The nanobody covered a mostly helical face of a bacterial diguanylate cyclase, where acidic side chains lay beside a largely hydrophobic pocket. All structures and outcomes here were computed, and none was checked by experiment.

Target sequence: MLKQESITDGLTGLRNRRYFDQRISEEVALSRRYKLPLTLMLVDVDHFKKINDTYGHTVGDEVLKKLSQIILSVVRDSDIVARYGGEEIVIITPNTTKEDAGILAERLREKVEQTKVATIATTQEVVQVTISIGVCALSAVITDQEALLEESDQALYLAKKYGRNRVVISNW

Starting nanobody: EVQLVESGGGLVQAGGSLRLFCAASGFTFSRYFMAWLRQAPGKRREWVALIMSDGDSDYADSVKDRFTISRDNAKNTVSLQMNSLKPEDTAIYFCARRRFFEFDLWGQGTQVTVSS

The predicted pose of the binder on its target:
């Protein structure tokens, strides 16, 4: 009995963590076999705990749903978008260089910054958020899945450390 | 076997210093962020310090300028130098590996007790 829930996140409709873990392994193997560019983008919602603490989890859920819609509107059909954790979204961009993924990531960051992601019904207050993005591609130095995952996470951490609402592209 | 083993905890007077050590084995140590977290009696575990694979570090506000995290990738060790200790620093201190968004490997912890 296969269900949509085996590959899909119930809140956002994105792919889930399990699907991502399988798919990234496959895409790394294909990229290495055929020498195709492959880039990973890690997205985190800035100050998401504060959103939940201030407005409640229902508003936080609205933010994640709207963010997911924005991401799907910006990426290509061939890109794989998954919710990995609470506010962490991961994007696999096959056949995409580090430079081209960087342009995509900045377009996404800008779109999120400019978009009203929720409105509080009782006060009419507009909720806006920003995102931080870490970007890393397979390369001569980043040669396996674990390295790709860890370097993308390090880039994301630096984006947060440098003030959030930004893209950091791994130097490797 | 993949593991983290902490050492160096103990009893120390307020204002004193203590150095914690964490030995890592079974994985490519230099690839990962490493961290110290702590849990005081009756409280949630809280982040204390984190060190990136390249040696850059970050600290919780409560310990900034008093604690120093460092790593030795050749020896697969992480240390935490704790200076100007306060009774509020009393806790079990845990070494942890950060792997892709989460702390997925933990030591068993070492007790630090700061007496007034």
């Amino acid at each position: 009995m296969l269900k949509q829930e085996s590959i899909t996140d119930g809140l956002t409709g994105l792919r889930n963590r399990r699907y991502f873990d399988q798919r990234i392994s496959e895409e790394v193997a294909l990229s290495r076999r055929y020498k195709l560019p492959l880039t990973l983008m890690l997205v985190d919602v800035d100050h998401f705990k504060k959103i939940n603490d201030t407005y409640g989890h229902t508003v936080g859920d609205e933010v994640l749903k709207k963010l997911s819609q924005i991401i799907l509107s910006v990426v290509r059909d061939s890109d794989i978008v998954a919710r990995y954790g609470g506010e962490e979204i991961v994007i696999i961009t096959p056949n995409t260089t580090k430079e081209d993924a960087g342009i995509l990531a900045e377009r996404l960051r800008e779109k999120v910054e400019q978009t009203k992601v929720a409105t509080i019904a009782t006060t009419q207050e507009v909720v806006q958020v920003t995102i931080s993005i870490g970007v890393c591609a397979l390369s001569a130095v980043i040669t396996d899945q674990e390295a790709l995952l860890e370097e993308s996470d390090q880039a994301l951490y630096l984006a947060k450390k440098y003030g959030r609402n930004r893209v950091v592209i791994s130097n490797w | 076997e993949v593991q983290l083993v902490e050492s160096g905890g103990g009893l120390v007077q307020a204002g004193g210093s203590l150095r914690l050590f964490c030995a890592a084995s079974g994985f490519t140590f230099s690839r990962y962020f490493m961290a110290w977290l702590r849990q005081a009696p009756g409280k949630r575990r809280e982040w204390v310090a984190l060190i990136m694979s390249d040696g850059d570090s970050d600290y919780a506000d409560s310990v900034k300028d008093r604690f120093t995290i460092s790593r030795d990738n050749a020896k697969n060790t992480v240390s935490l130098q704790m200076n100007s200790l306060k009774p509020e620093d009393t806790a079990i201190y845990f070494c942890a590996r950060r792997r892709f968004f989460e702390f997925d490997l933990w030591g068993q912890g070492t007790q630090v007790t700061v007496s007034s």

Residues are numbered sequentially along each chain, not by an antibody scheme. At the start, the binder's CDR1 met the target around E146, E150 and Q154, and CDR2 lay over Y157, L158 and K161. From CDR3, F100 and F101 reached into the pocket lined by the target's F20, L42, Y84, V90, L149 and L156.

The first design made the substitution L50F in CDR2, where the leucine rested against the target's Y157. Carrying it, the complex was predicted to be less stable than the starting one, and L50 stayed. The phenylalanine still touched only Y157, so its extra bulk seems to have bought nothing.

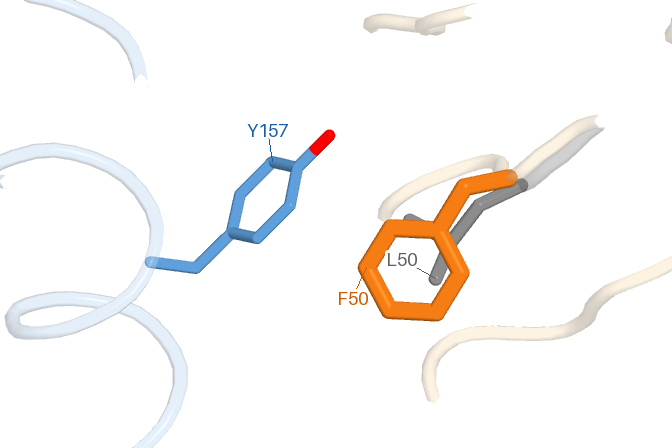
L50F beside the target's Y157, with the old side chain in gray, the new one in orange and target residues in blue. Only one of the repeated predictions is pictured each time, with dashes for its possible hydrogen bonds; a bond that most other predictions lack is treated as absent in the text.

D54A replaced a CDR2 aspartate that had no steady contact with the target. It greatly improved predicted binding, and this became the best design so far. The alanine only grazed the target's Q154, but the binder's S53 gained a backbone hydrogen bond to Q154, and F33 and F101 packed against the target's D153, although F101 left V90. Removing an unpaired negative charge near an acidic surface may have let the loops settle closer.

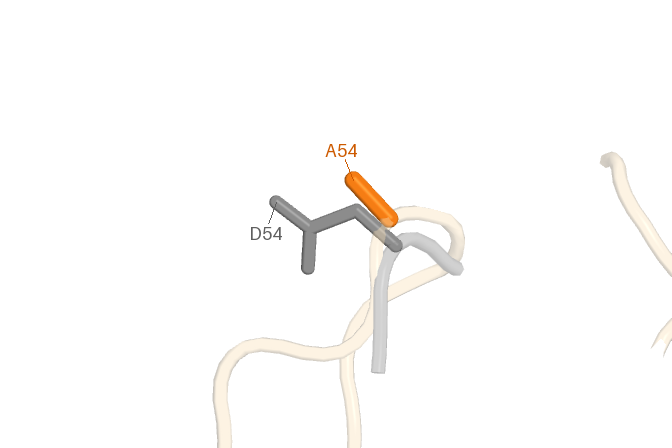
The D54A site, with no target residue near enough to be drawn.

R31Y changed a CDR1 arginine that formed a salt bridge with the target's D144, packed against E146 and E150, and made a backbone hydrogen bond to Q154. The binder was predicted to bind more loosely, so R31 stayed. The tyrosine hydrogen-bonded to D144, lay against E146 and A147, and kept the backbone bond. The salt bridge and the E150 contact were gone, as was the binder's new S53 backbone bond, and together these losses may explain the drop.

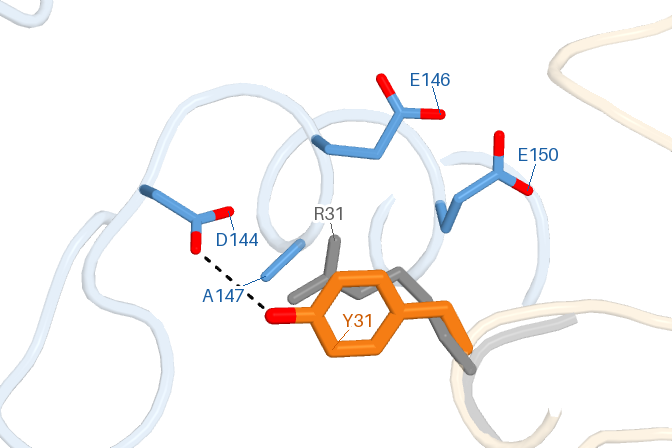
R31Y among the target's D144, E146, A147 and E150.

R31S put a small residue in place of the same arginine, the partner of the target's D144. The modelled complex was far less stable than the best design so far, and the substitution was dropped. Only the backbone bond to Q154 survived at this position. Serine was probably too short to cover the acidic patch that both arginine and tyrosine reached.

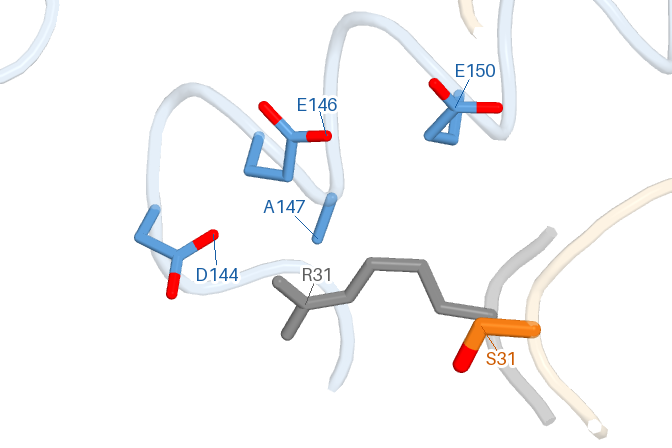
R31S with the target's D144, E146, A147 and E150.

F33M altered a CDR1 ring that sat against the target's D153, Q154 and Y157. It improved predicted binding and was carried forward. Methionine kept the same partners, while the binder's F101 traded its packing against D153 for renewed contact with V90. A flexible side chain may have fitted the helix more easily than a rigid ring.

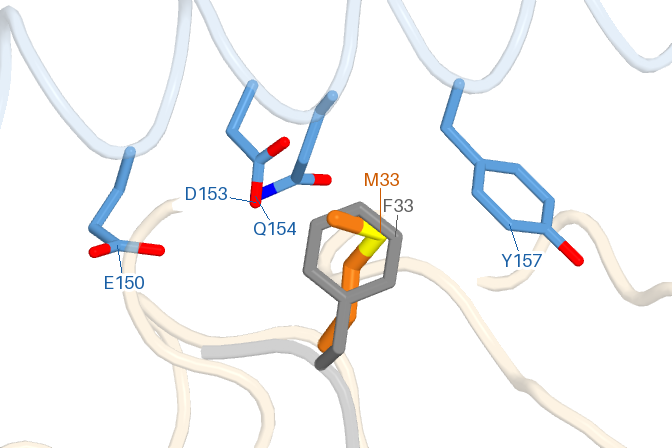
F33M near the target's E150, D153, Q154 and Y157.

R31Y was tried again with M33 in place, the arginine now touching the target's A147 as well as its earlier partners. This time the binder was predicted to bind about as before, and R31 was retained. The tyrosine again hydrogen-bonded to D144 and lay against E146 and A147. The binder's F100 gained contact with V90, while R99 lost its salt bridge to E146. The cost of this substitution seemed to depend on the surrounding residues.

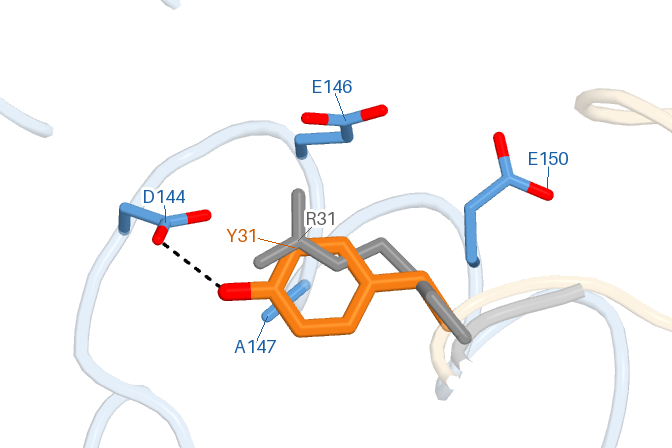
R31Y in the M33 background, with the target's D144, E146, A147 and E150.

One design combined Y32V, L50Y, S57F and R99Q. The binder's Y32 had hydrogen-bonded to the target's E146 and packed against E146 and E150, L50 had touched Y157, S57 had a backbone bond to K161, and R99 a salt bridge to E146. The complex was computed to be far less stable, and none was kept. V32 only brushed E150 and Q154, Y50 touched Y157 and L158, F57 had no steady partner, and Q99 hydrogen-bonded to E150. The binder's D58 also lost its bond to Y157. Losing polar contacts to E146, Y157 and K161 probably hurt, but no single substitution could be blamed.

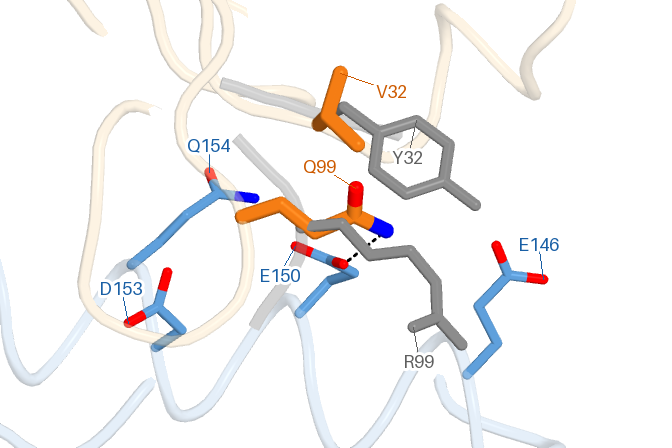
R99Q and Y32V with the target's E146, E150, D153 and Q154.

S57T changed the CDR2 serine whose backbone bonded to the target's K161. It did not appreciably move predicted binding, so S57 stayed. Threonine kept the same bond, and its added methyl group found no new partner.

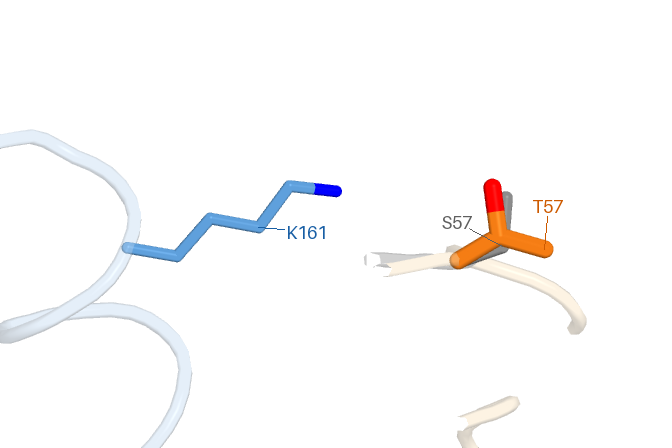
S57T next to the target's K161.

R31Y, M52L, S57T and R99K were then made together. The binder's R31 and R99 had formed salt bridges to the target's D144 and E146 respectively, M52 had packed against Q154 and L158, and S57 had bonded to K161. The variant was predicted to bind more tightly and became the best design so far, with all four substitutions. Y31 hydrogen-bonded to D144, L52 added contact with Y157, T57 kept the backbone bond, and K99 only grazed E150. Since R31Y and S57T had each been about neutral alone in this background, the gain may have come from L52's packing, from K99 or from the combination.

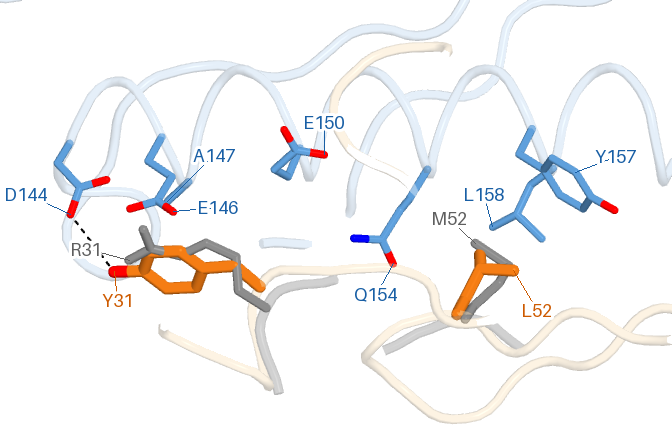
R31Y and M52L with the target's D144, E146, A147, E150, Q154, Y157 and L158.

D58Y replaced a CDR2 aspartate that hydrogen-bonded to the target's Y157 and lay against Y157 and K161. The modelled complex was less stable, and D58 stayed. The tyrosine packed against Y157, L158 and K161 but made no hydrogen bond, and the binder's T57 lost its backbone bond to K161. Broader packing apparently did not repay those bonds or the loss of a negative charge near the lysine.

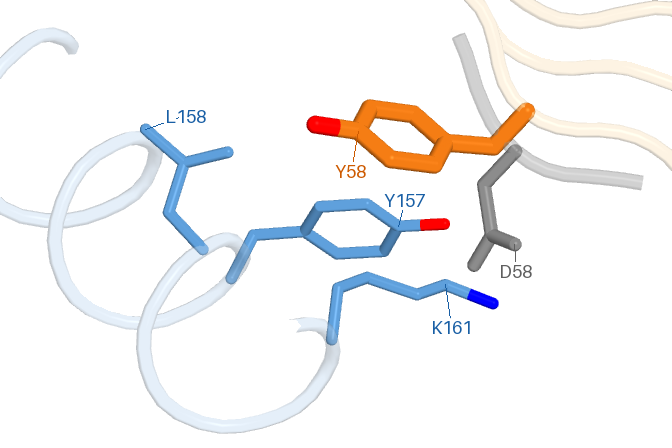
D58Y against the target's Y157, L158 and K161.

The next design carried S53A, D56S, D58N and K99R. The binder's S53 had bonded to the target's Q154 through side chain and backbone, D56 had touched L158, D58 had met Y157 and K161, and K99 had grazed E150. The set greatly impaired predicted binding and was discarded. A53 kept only the backbone bond, S56 and R99 made glancing contacts, and N58 still bonded to Y157. Losing the serine hydroxyl and the acids near K161 was a plausible cause, though these effects were not separated.

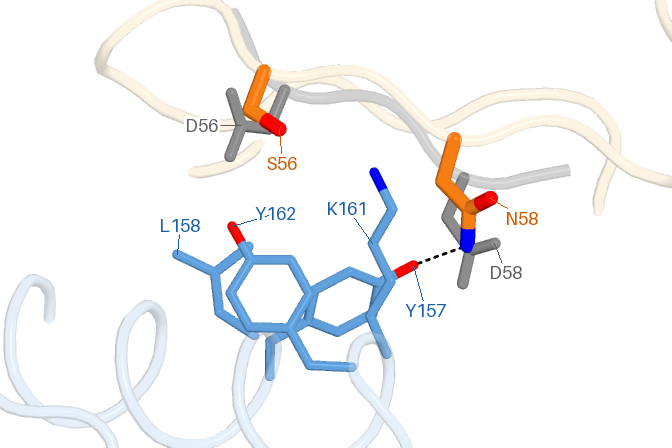
D58N and D56S with the target's Y157, L158, K161 and Y162.

Y32H changed the CDR1 tyrosine that hydrogen-bonded to the target's E146 and packed against E146 and E150. Predicted binding was about the same, and Y32 was retained. Histidine preserved the hydrogen bond and the E150 contact, suggesting that a smaller polar ring could do the same job.

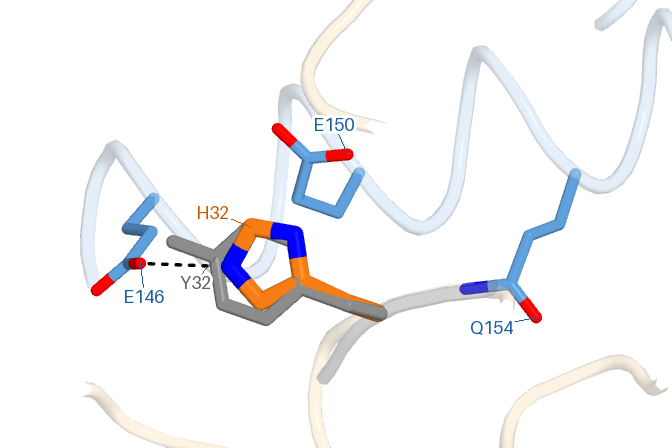
Y32H near the target's E146, E150 and Q154.

Another design joined M33T, S53M, F100K and F101A. The binder's M33 had lain along the target's D153, Q154 and Y157, S53 had bonded to Q154, and both phenylalanines had occupied the pocket. The complex was predicted to be far less stable, and the set was rejected. T33 and A101 hardly touched the target, M53 reached I142 and W172, and K100 formed a salt bridge with E88 but lost F20 and L42. Stripping the aromatic rings from the pocket was the likeliest cause, although neither was replaced alone.

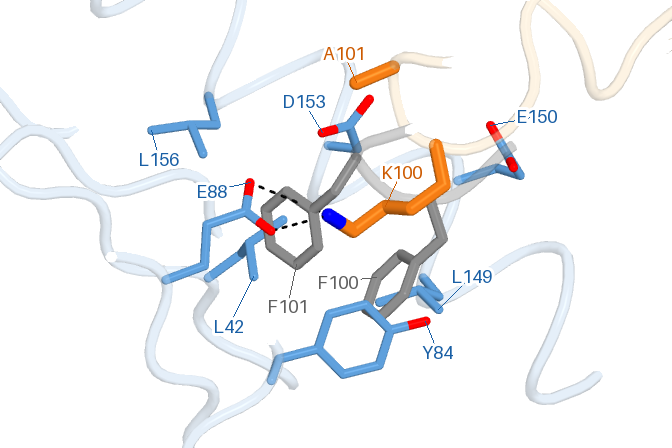
F100K and F101A with the target's L42, Y84, E88, L149, E150, D153 and L156.

K99Y replaced the CDR3 lysine that only skimmed the target's E150. It impaired predicted binding, so K99 stayed. The tyrosine packed against L149 and E150, but the binder's Y31 lost its bond to D144, and R98 came close to the target's like-charged K160. These shifts, and the loss of a positive charge over an acidic patch, may have outweighed the new packing.

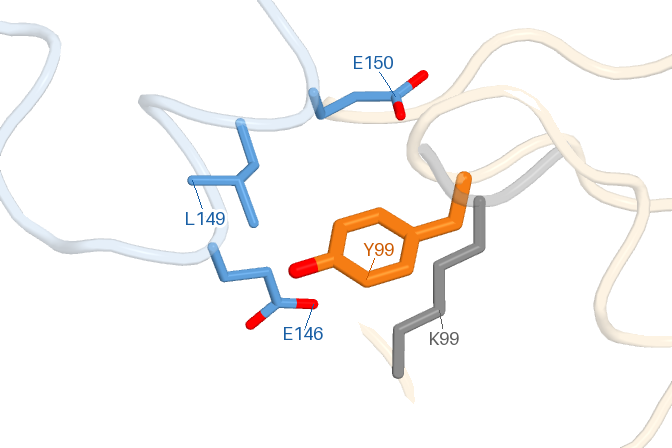
K99Y with the target's E146, L149 and E150.

Y31W, L50R, F101Y and E102L came as a group. The binder's Y31 had bonded to the target's D144, L50 had touched Y157, F101 had sat in the pocket, and E102 had formed a salt bridge with R17. Predicted binding was far weaker, and none was kept. The variant could not be placed reliably on the target, so there were no trustworthy contacts to explain the result.

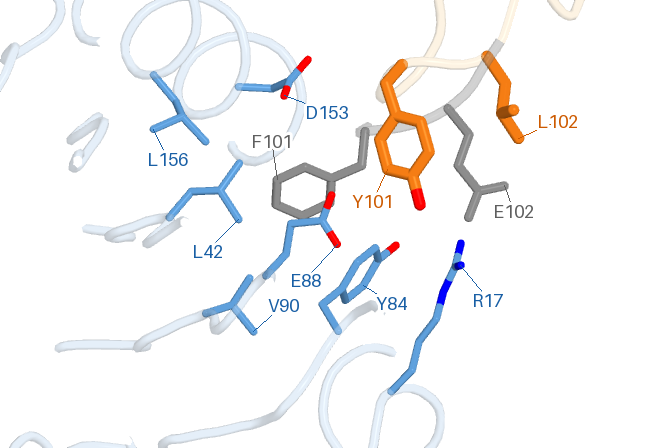
F101Y and E102L with the target's R17, L42, Y84, E88, V90, D153 and L156.

L50W put a large ring in place of the leucine beside the target's Y157. The complex was computed to be less stable, and L50 stayed. Tryptophan packed against Y157 and hydrogen-bonded to it, but the binder's D58 lost its packing there and M33 lost contact with D153. As with phenylalanine, an aromatic ring seemed to suit this spot less well than leucine.

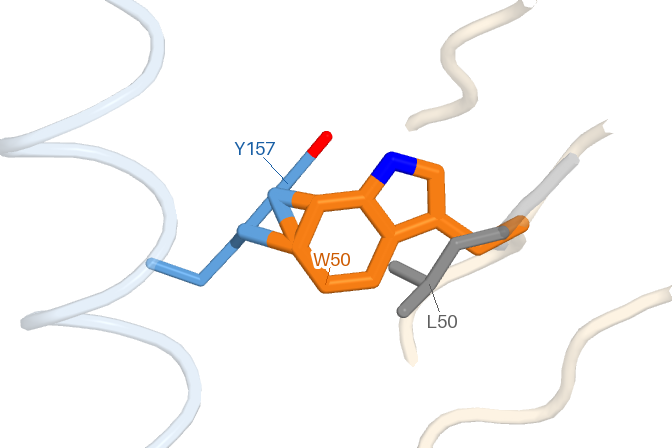
L50W beside the target's Y157.

The best design overall carried R31Y, F33M, M52L, D54A, S57T and R99K. It was predicted to bind far better than the start, and its interface was modelled with confidence.

Final nanobody: EVQLVESGGGLVQAGGSLRLFCAASGFTFSYYMMAWLRQAPGKRREWVALILSAGDTDYADSVKDRFTISRDNAKNTVSLQMNSLKPEDTAIYFCARRKFFEFDLWGQGTQVTVSS

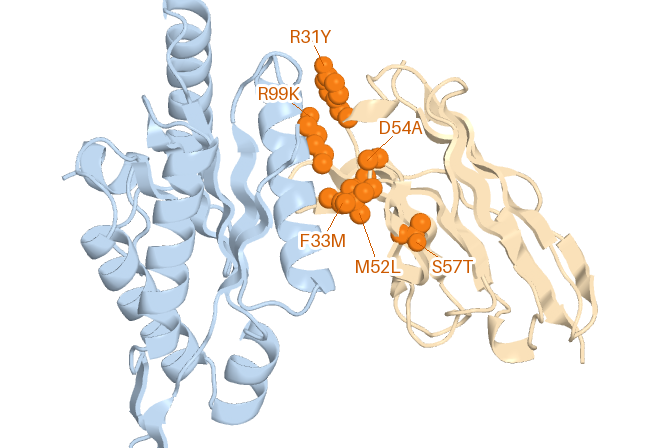
The whole final complex, with the target in pale blue, the binder in pale orange and side chains that differ from the start as orange spheres.

Against this target, the predictions favored keeping the binder's F100 and F101 in the hydrophobic pocket, flanked by salt bridges from R98 to the target's D153 and from E102 to R17, although these positions were never varied alone. Over the acidic patch from D144 to E150, they favored a long, hydrogen-bonding side chain at binder position 31 (arginine or, in some backgrounds, tyrosine), a polar ring at 32, and lysine over tyrosine at 99. Around the target's Q154, Y157 and L158, the best design used non-aromatic hydrophobic residues at binder positions 33, 50 and 52, with S53 bonding to Q154. Near K161 it had aspartates at 56 and 58, and serine or threonine served equally at 57. The largest predicted gain came from alanine in place of the unpaired aspartate at 54. The predictions argued against a short side chain at 31, aromatic rings at 50 or 58, and trading established hydrogen bonds for extra bulk.